User: The target is a resolvase/invertase-type recombinase catalytic domain-containing protein from Eubacteriales.

Target sequence: MPKCCLYCRVDGASTESNRLAMNQQLTALRSLAGQLGFSISAEMLQYESGLDANRQSIRTLIRDARHGVYDRVLVMNGDRLARDAEGLAAIGEKLTAAGVWFYCPDGEIDLAPAYSHGYFRVATMEQTM

Starting binder: GIRTTVGDVSFEELRPVLRDFDVPLARWVREMRESQRRSPFPSVTFQDARGRILIVWLLSLNQ

Modelled complex:
């Protein structure tokens, strides 16, 4: 059974309104984990800005992935991980290198930025007349 | 006869190749990630409407 981390983040302090939003994320991600047949090995609930892509919660997420605590991350969307494309790419590169696959309720996260520093061999083949 | 080209490229150089073959970037990302999970030598293959074949290998990622 694949193991997953539920990563939830709401901008700002733990007000009543923000706690409600957090609980909505957590409920949705627990439901998604159940639908996918994943075992939940971690739930991270963060009341913080996503502007710093090197924040402690992200460093913990990456460290635990490297140590094999989980190999799946469930988030509501990419904005939960980082508020900017460069930050998302950096997080994505590190987690992809650790073998982590990302899921969200409404489809896949755009992880093209995780390949932005990649190097590739390309071959094309065409039959000539 | 078969005409073949091979070259090593950055991601920014890969993007126009994908567009030329009408491969959506999101599709390439999904297939490359799946290949990485299944192989130490990840690659993806596509064929366009003209019958051309595109193969892309992942050589390295910076960390």
């Amino acid at each position: 059974m694949p193991k997953c981390c539920l990563y939830c983040r709401v901008d700002g302090a733990s007000t009543e309104s923000n706690r409600l939003a957090m609980n909505q994320q957590l409920t949705a991600l627990r439901s998604l984990a159940g639908q996918l047949g994943f075992s939940i090995s971690a739930e991270m609930l963060q009341y913080e800005s996503g502007l710093d892509a090197n924040r402690q919660s992200i460093r913990t997420l990456i460290r635990d992935a490297r140590h094999g605590v989980y190999d799946r991350v469930l988030v509501m969307n990419g904005d939960r991980l980082a508020r900017d494309a460069e930050g998302l790419a950096a997080i994505g590169e590190k987690l992809t290198a650790a073998g982590v696959w990302f899921y969200c309720p409404d489809g896949e996260i755009d992880l093209a930025p995780a390949y932005s520093h990649g190097y590739f061999r390309v071959a094309t083949m065409e039959q000539t007349m | 006869g078969i005409r073949t080209t091979v070259g090593d490229v950055s991601f920014e150089e890969l993007r126009p190749v994908l567009r030329d073959f009408d491969v959506p970037l999101a599709r390439w990302v999904r297939e490359m990630r799946e290949s990485q999970r299944r192989s130490p030598f990840p690659s993806v293959t596509f064929q366009d409407a003209r019958g051309r074949i595109l193969i892309v290998w992942l050589l390295s990622l910076n960390q």

All structures and outcomes here are computed predictions, untested by experiment.

Evaluate serine in place of binder Ile2, which grazes the target, and isoleucine in place of Arg3, which makes a backbone hydrogen bond and salt bridge with target Glu126: is predicted binding better, worse or equivalent?

Model: About equivalent, so the starting design remains the baseline. The salt bridge goes but the backbone bond survives, suggesting that strand pairing matters more here than charge.

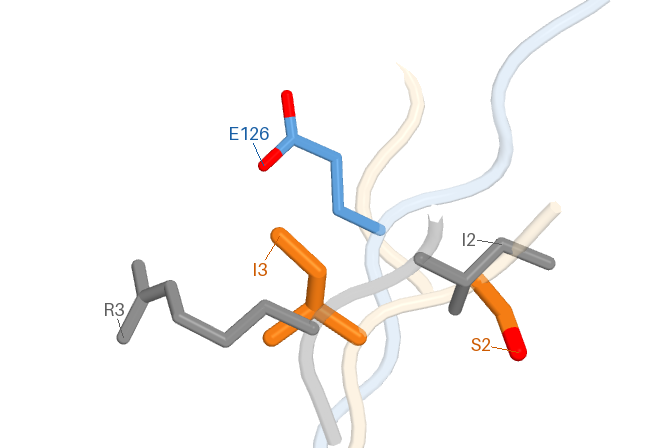
Isoleucine in place of Arg3 and serine in place of Ile2 near target Glu126, with old side chains gray, new ones orange and target residues blue. Here and below, any dashes link polar atoms that lie close in one sampled model; some don't hold up in repeat predictions, and the text doesn't count them.

User: Binder Leu25 touches target Ala112, while Arg33 hydrogen-bonds to target Thr96 and Val100 and contacts Trp101, Phe102, Leu111 and Tyr115. Do glutamine in place of Leu25 and lysine in place of Arg33 improve predicted binding?

Model: Yes, and both enter the baseline. Gln25 hydrogen-bonds to target Glu108 and the backbone of Ile109 and Leu111, while Lys33 contacts only Tyr115. Binder Arg15 and Arg19 gain salt bridges to target Glu108. This polar network may explain the gain, though neither mutation is isolated.

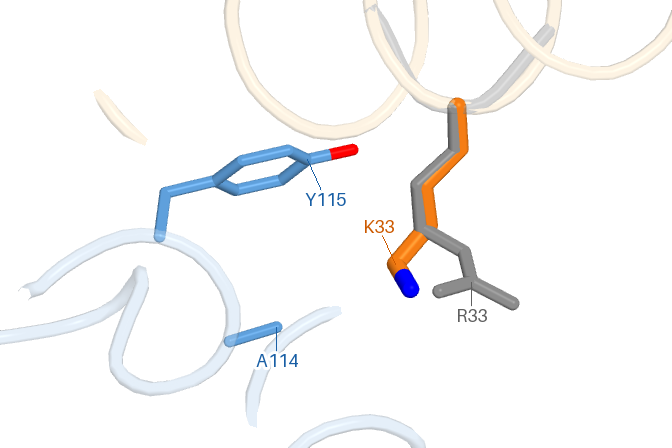
Lysine in place of Arg33, beside target Ala114 and Tyr115.

User: Binder Gly7 pairs with the backbone of target Val122. In which direction does arginine in its place push predicted binding?

Model: Essentially nowhere, so the baseline stands. Arginine keeps the backbone bond and adds no contact.

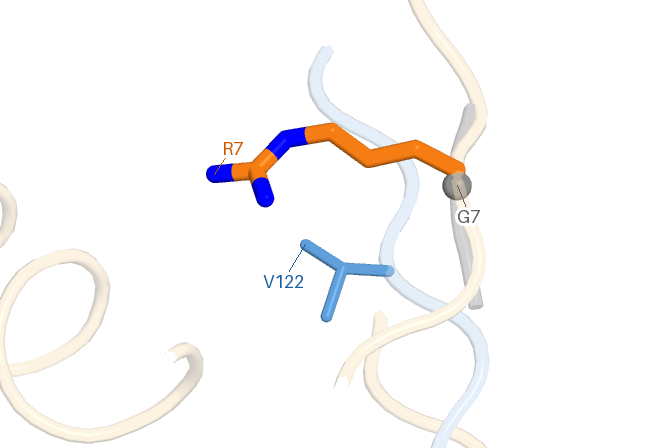
Arginine in place of Gly7, beside target Val122.

User: Binder Arg15 and Arg19 form salt bridges with target Glu108, and Leu58 touches target Phe120. Do lysine in place of Arg15, histidine in place of Arg19 and isoleucine in place of Leu58 improve or worsen predicted binding?

Model: They worsen it greatly and are dropped. No reliable pose emerges, so disruption of the arginine network is only one possible cause.

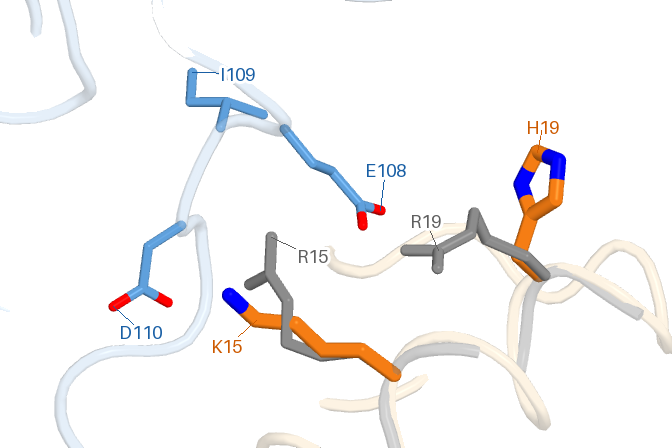
Lysine in place of Arg15 and histidine in place of Arg19, near target Glu108, Ile109 and Asp110.

User: Is predicted binding diminished with tyrosine in place of binder Leu54, which only brushes target Val122, Ala123 and Thr124?

Model: Yes, severely, so leucine stays. The variant cannot be placed confidently, and leucine's sparse target contacts do not explain the loss.

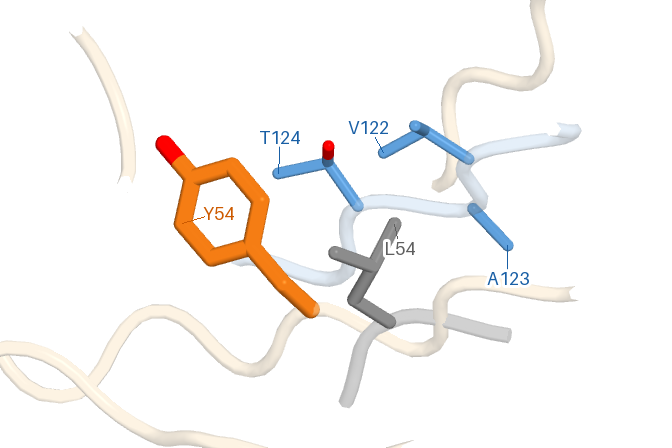
Tyrosine in place of Leu54, near target Val122, Ala123 and Thr124.

User: Binder Arg3 and Arg52 contact target Glu126, while Leu59 lies against target Tyr119, Phe120 and Arg121. How does a variant fare with glutamate in place of Arg3, isoleucine in place of Arg52 and phenylalanine in place of Leu59?

Model: It is predicted to fare far worse and is discarded. Charge repulsion near Glu126 or crowding by the new ring could contribute, but there is no dependable pose to check.

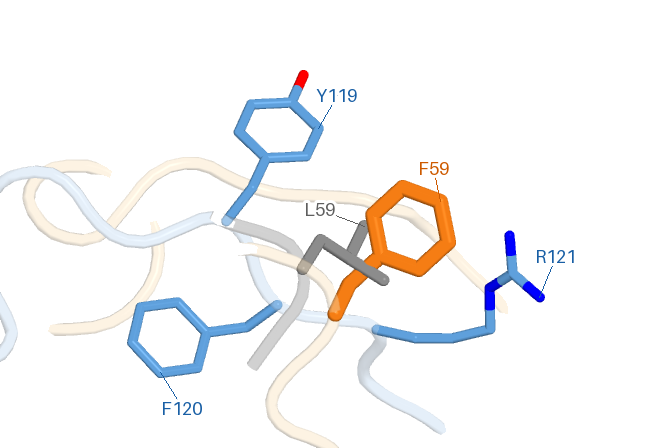
Phenylalanine in place of Leu59, near target Tyr119, Phe120 and Arg121.

User: Evaluate leucine in place of Arg3, methionine in place of Leu59 and asparagine in place of Leu14, which touches target Phe120: better binder, worse or equivalent?

Model: A far worse binder in the predictions, so the baseline holds. The pose is uncertain. Polar asparagine may suit the Phe120 ring poorly, but its effect cannot be separated from the others.

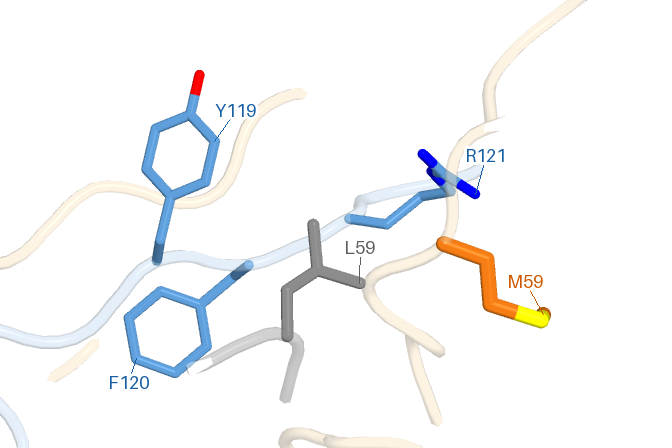
Methionine in place of Leu59, near target Tyr119, Phe120 and Arg121.

User: At those same binder positions, do glutamine in place of Arg3, isoleucine in place of Leu14 and alanine in place of Leu59 represent an improvement?

Model: No, a predicted regression, and none is kept. Gln3 pairs with target Thr124 instead of Glu126, and Ile14 adds a contact with target Val122. Ala59 no longer packs against target Tyr119 and Arg121. Shifted pairing and lost packing may both contribute.

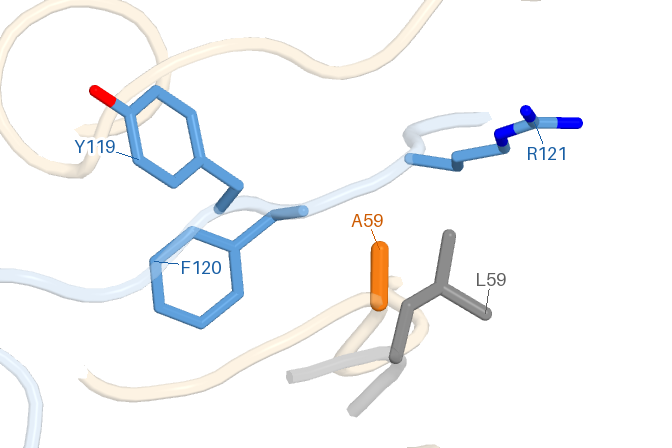
Alanine in place of Leu59, near target Tyr119, Phe120 and Arg121.

User: Binder Gly7 pairs with target Val122, while Asp8 touches target Tyr119 and forms a salt bridge with Arg121. Which way do alanine in place of Gly7 and glutamate in place of Asp8 push predicted binding?

Model: It stays about level, and the baseline is unchanged. Those contacts all persist, probably because either acid can reach Arg121.

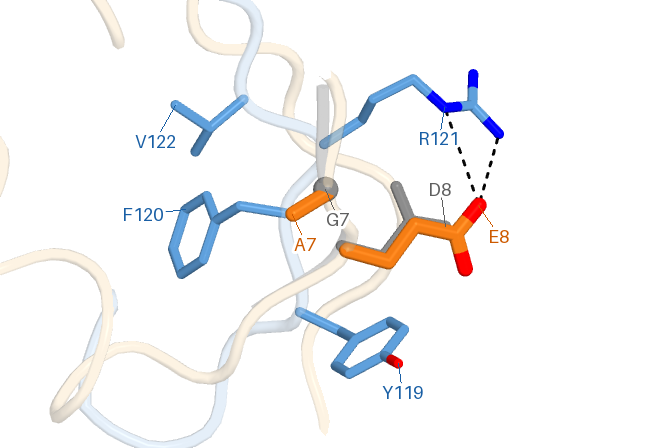
Glutamate in place of Asp8 and alanine in place of Gly7, along target Tyr119 to Val122.

User: Does isoleucine in place of Leu61, a binder loop residue resting on target Tyr115, improve or worsen predicted binding?

Model: Neither; it looks neutral, and leucine stays. The similarly hydrophobic isoleucine keeps that contact.

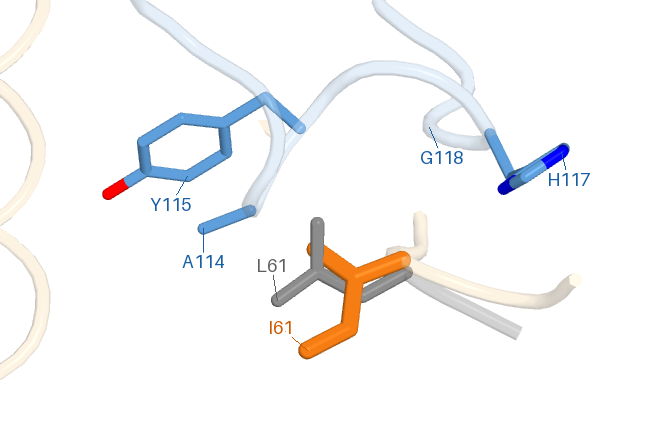
Isoleucine in place of Leu61, near target Tyr115 and His117.

User: Binder Thr5 hydrogen-bonds to target Thr124, while Arg15 and Arg30 form salt bridges with target Glu108 and Glu93, respectively. Is predicted binding diminished with isoleucine in place of Thr5, alanine in place of Arg15 and glycine in place of Arg30?

Model: Yes, sharply, and all are dropped. No trustworthy pose results. The replacements cannot make those side-chain bonds, and glycine may also loosen the binder's second helix.

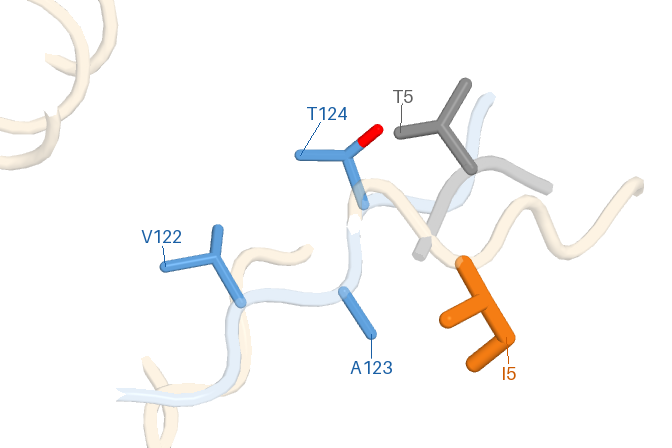
Isoleucine in place of Thr5, near target Val122, Ala123 and Thr124.

User: Binder Gly7 pairs with target Val122, Trp28 rests on target Tyr115 and Phe120, and Asn62 skims target His117. How does a variant fare with arginine in place of Gly7, phenylalanine in place of Trp28 and proline in place of Asn62?

Model: It is predicted to fare far better and becomes the baseline. Phe28 keeps both aromatic partners, and Pro62 settles against His117. Binder Arg19 gains a hydrogen bond to the target's Phe102 backbone, though Arg15 loses its Glu108 salt bridge. Arg7 alone is neutral, so the smaller ring, the stiffer loop or the combination may be responsible.

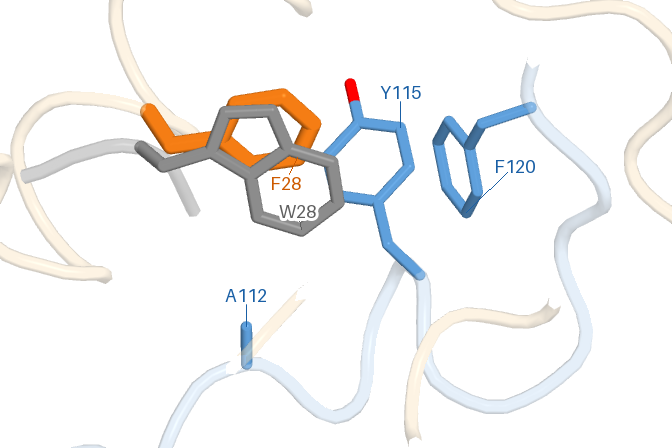
Phenylalanine in place of Trp28, near target Ala112, Tyr115 and Phe120.

User: Evaluate threonine in place of binder Ser10, which lightly contacts target Gly118, Tyr119 and Phe120: better, worse or equivalent?

Model: Predicted binding is far worse, so serine stays. Thr10 packs against Tyr119, but binder Arg15 loses the salt bridge it now has with target Asp110. The added methyl may nudge the neighboring helix.

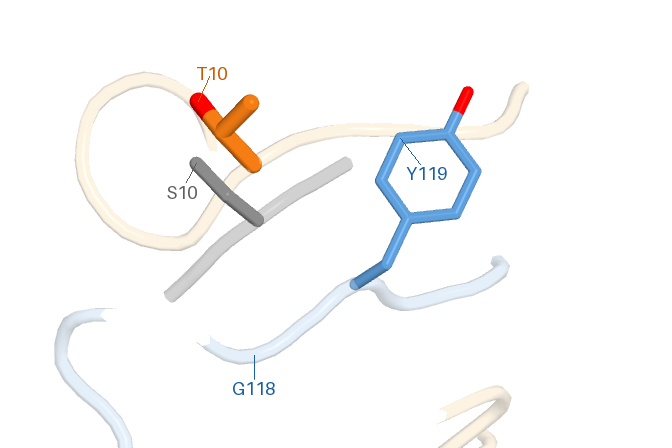
Threonine in place of Ser10, beside target Gly118 and Tyr119.

User: Binder Phe21, in the first helix, leans on target Thr124. Does histidine in its place represent an improvement?

Model: Yes, a predicted improvement, and it joins the baseline. His21 hardly reaches Thr124, so the contacts do not explain the gain.

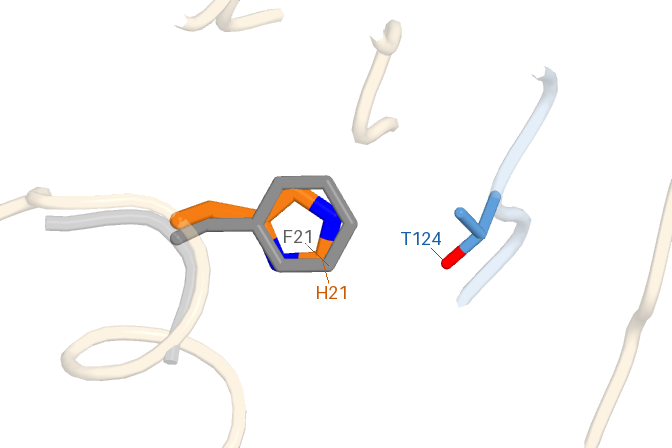
Histidine in place of Phe21, near target Thr124.

User: Binder Arg52 lies against target Glu126. In which direction does methionine in its place push predicted binding?

Model: Steeply downward, so arginine stays. Methionine keeps the contact, but losing a positive charge beside the glutamate may matter.

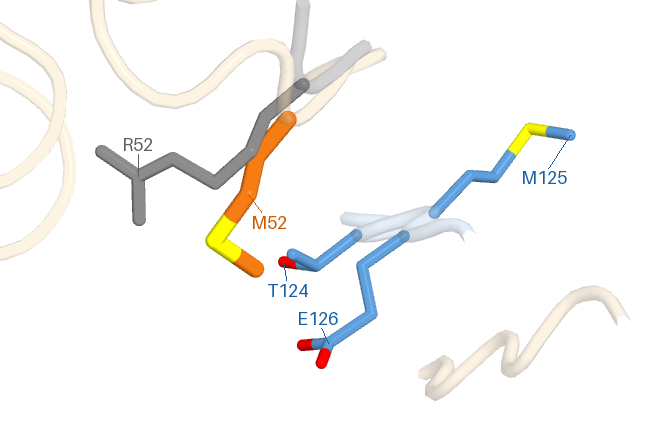
Methionine in place of Arg52, near target Thr124, Met125 and Glu126.

User: Does tyrosine in place of binder Ser60, whose backbone pairs with target Tyr119, improve or worsen predicted binding?

Model: It worsens it and is not kept. The backbone bond remains, leaving no clear cause among the contacts.

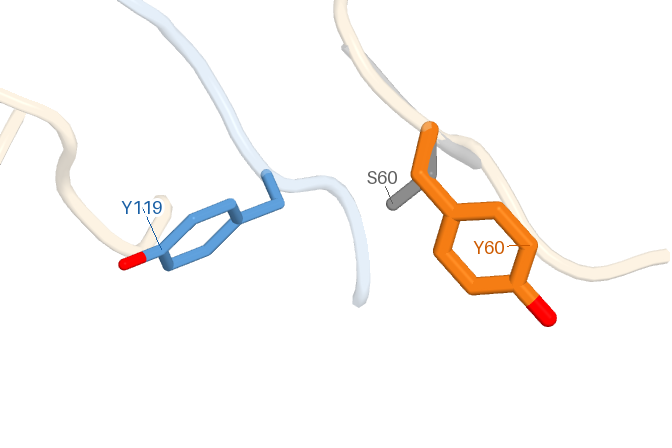
Tyrosine in place of Ser60, beside target Tyr119.

User: Binder Arg3 contacts target Glu126 and Thr128, Phe11 touches target Asp110, Ala112, Tyr115, Ser116 and Phe120, and Leu54 grazes the target strand. Is predicted binding diminished with leucine in place of both Arg3 and Phe11, plus lysine in place of Leu54?

Model: Yes, greatly, so the baseline stands. Lys54 hydrogen-bonds to target Thr124, but Leu11 loses Asp110 and Ser116. Binder Ile2 and Thr4 take over pairing with target Glu126 and Thr124, suggesting the first strand slips by one residue. Both the slip and the lost packing could be costly.

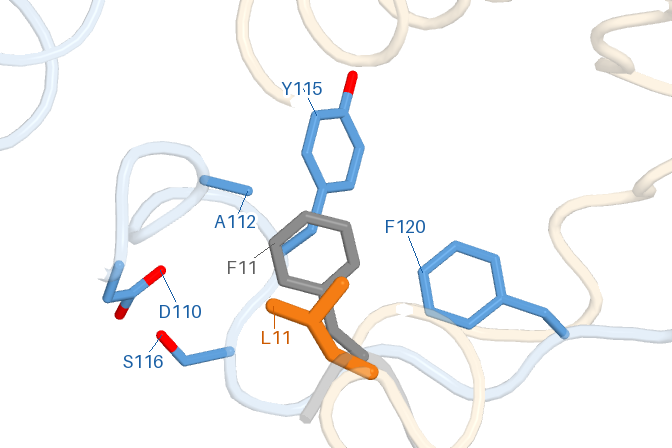
Leucine in place of Phe11, among target Asp110, Ala112, Tyr115, Ser116 and Phe120.

User: Which design is best overall, and what does this target want?

Model: The last baseline, carrying Arg7, His21, Gln25, Phe28, Lys33 and Pro62, is predicted to bind far better than the start, with a confidently modelled interface.

Final binder: GIRTTVRDVSFEELRPVLRDHDVPQARFVREMKESQRRSPFPSVTFQDARGRILIVWLLSLPQ

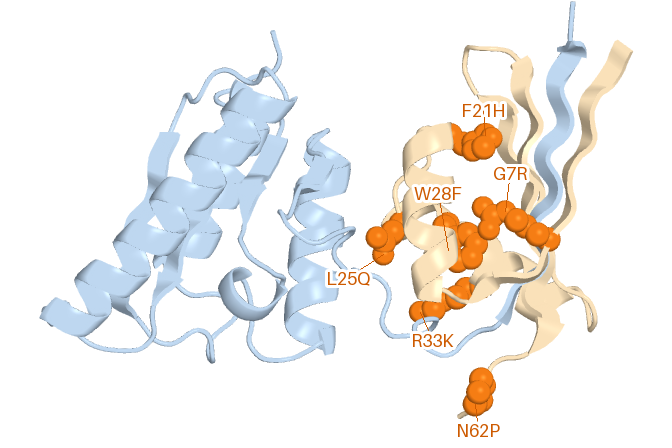
The final complex, with the target pale blue, the binder pale orange and side chains that differ from the start as orange spheres.

The predictions favor two binder strands pairing along either side of target Tyr119 to Thr128, through binder positions 1 to 9 and 53 to 60. Position 7 bonds through its backbone and accepts glycine, alanine or arginine. Around target Tyr115 and Phe120, they favor hydrophobic side chains such as binder Phe11, Leu14, Phe28 and Leu59, with leucine or isoleucine at 61.

The favored polar arrangement has binder Arg15 and Arg19 facing target Asp110 and Glu108, binder Gln25 bonding to the target's loop backbone, an acid at 8 facing target Arg121, and binder Arg52 beside target Glu126. Histidine is preferred to phenylalanine at 21.

The predictions argue against threonine at binder position 10, methionine at 52 and tyrosine at 54 or 60. Every variant replacing Leu59 or Arg15 also loses ground, though always alongside other mutations.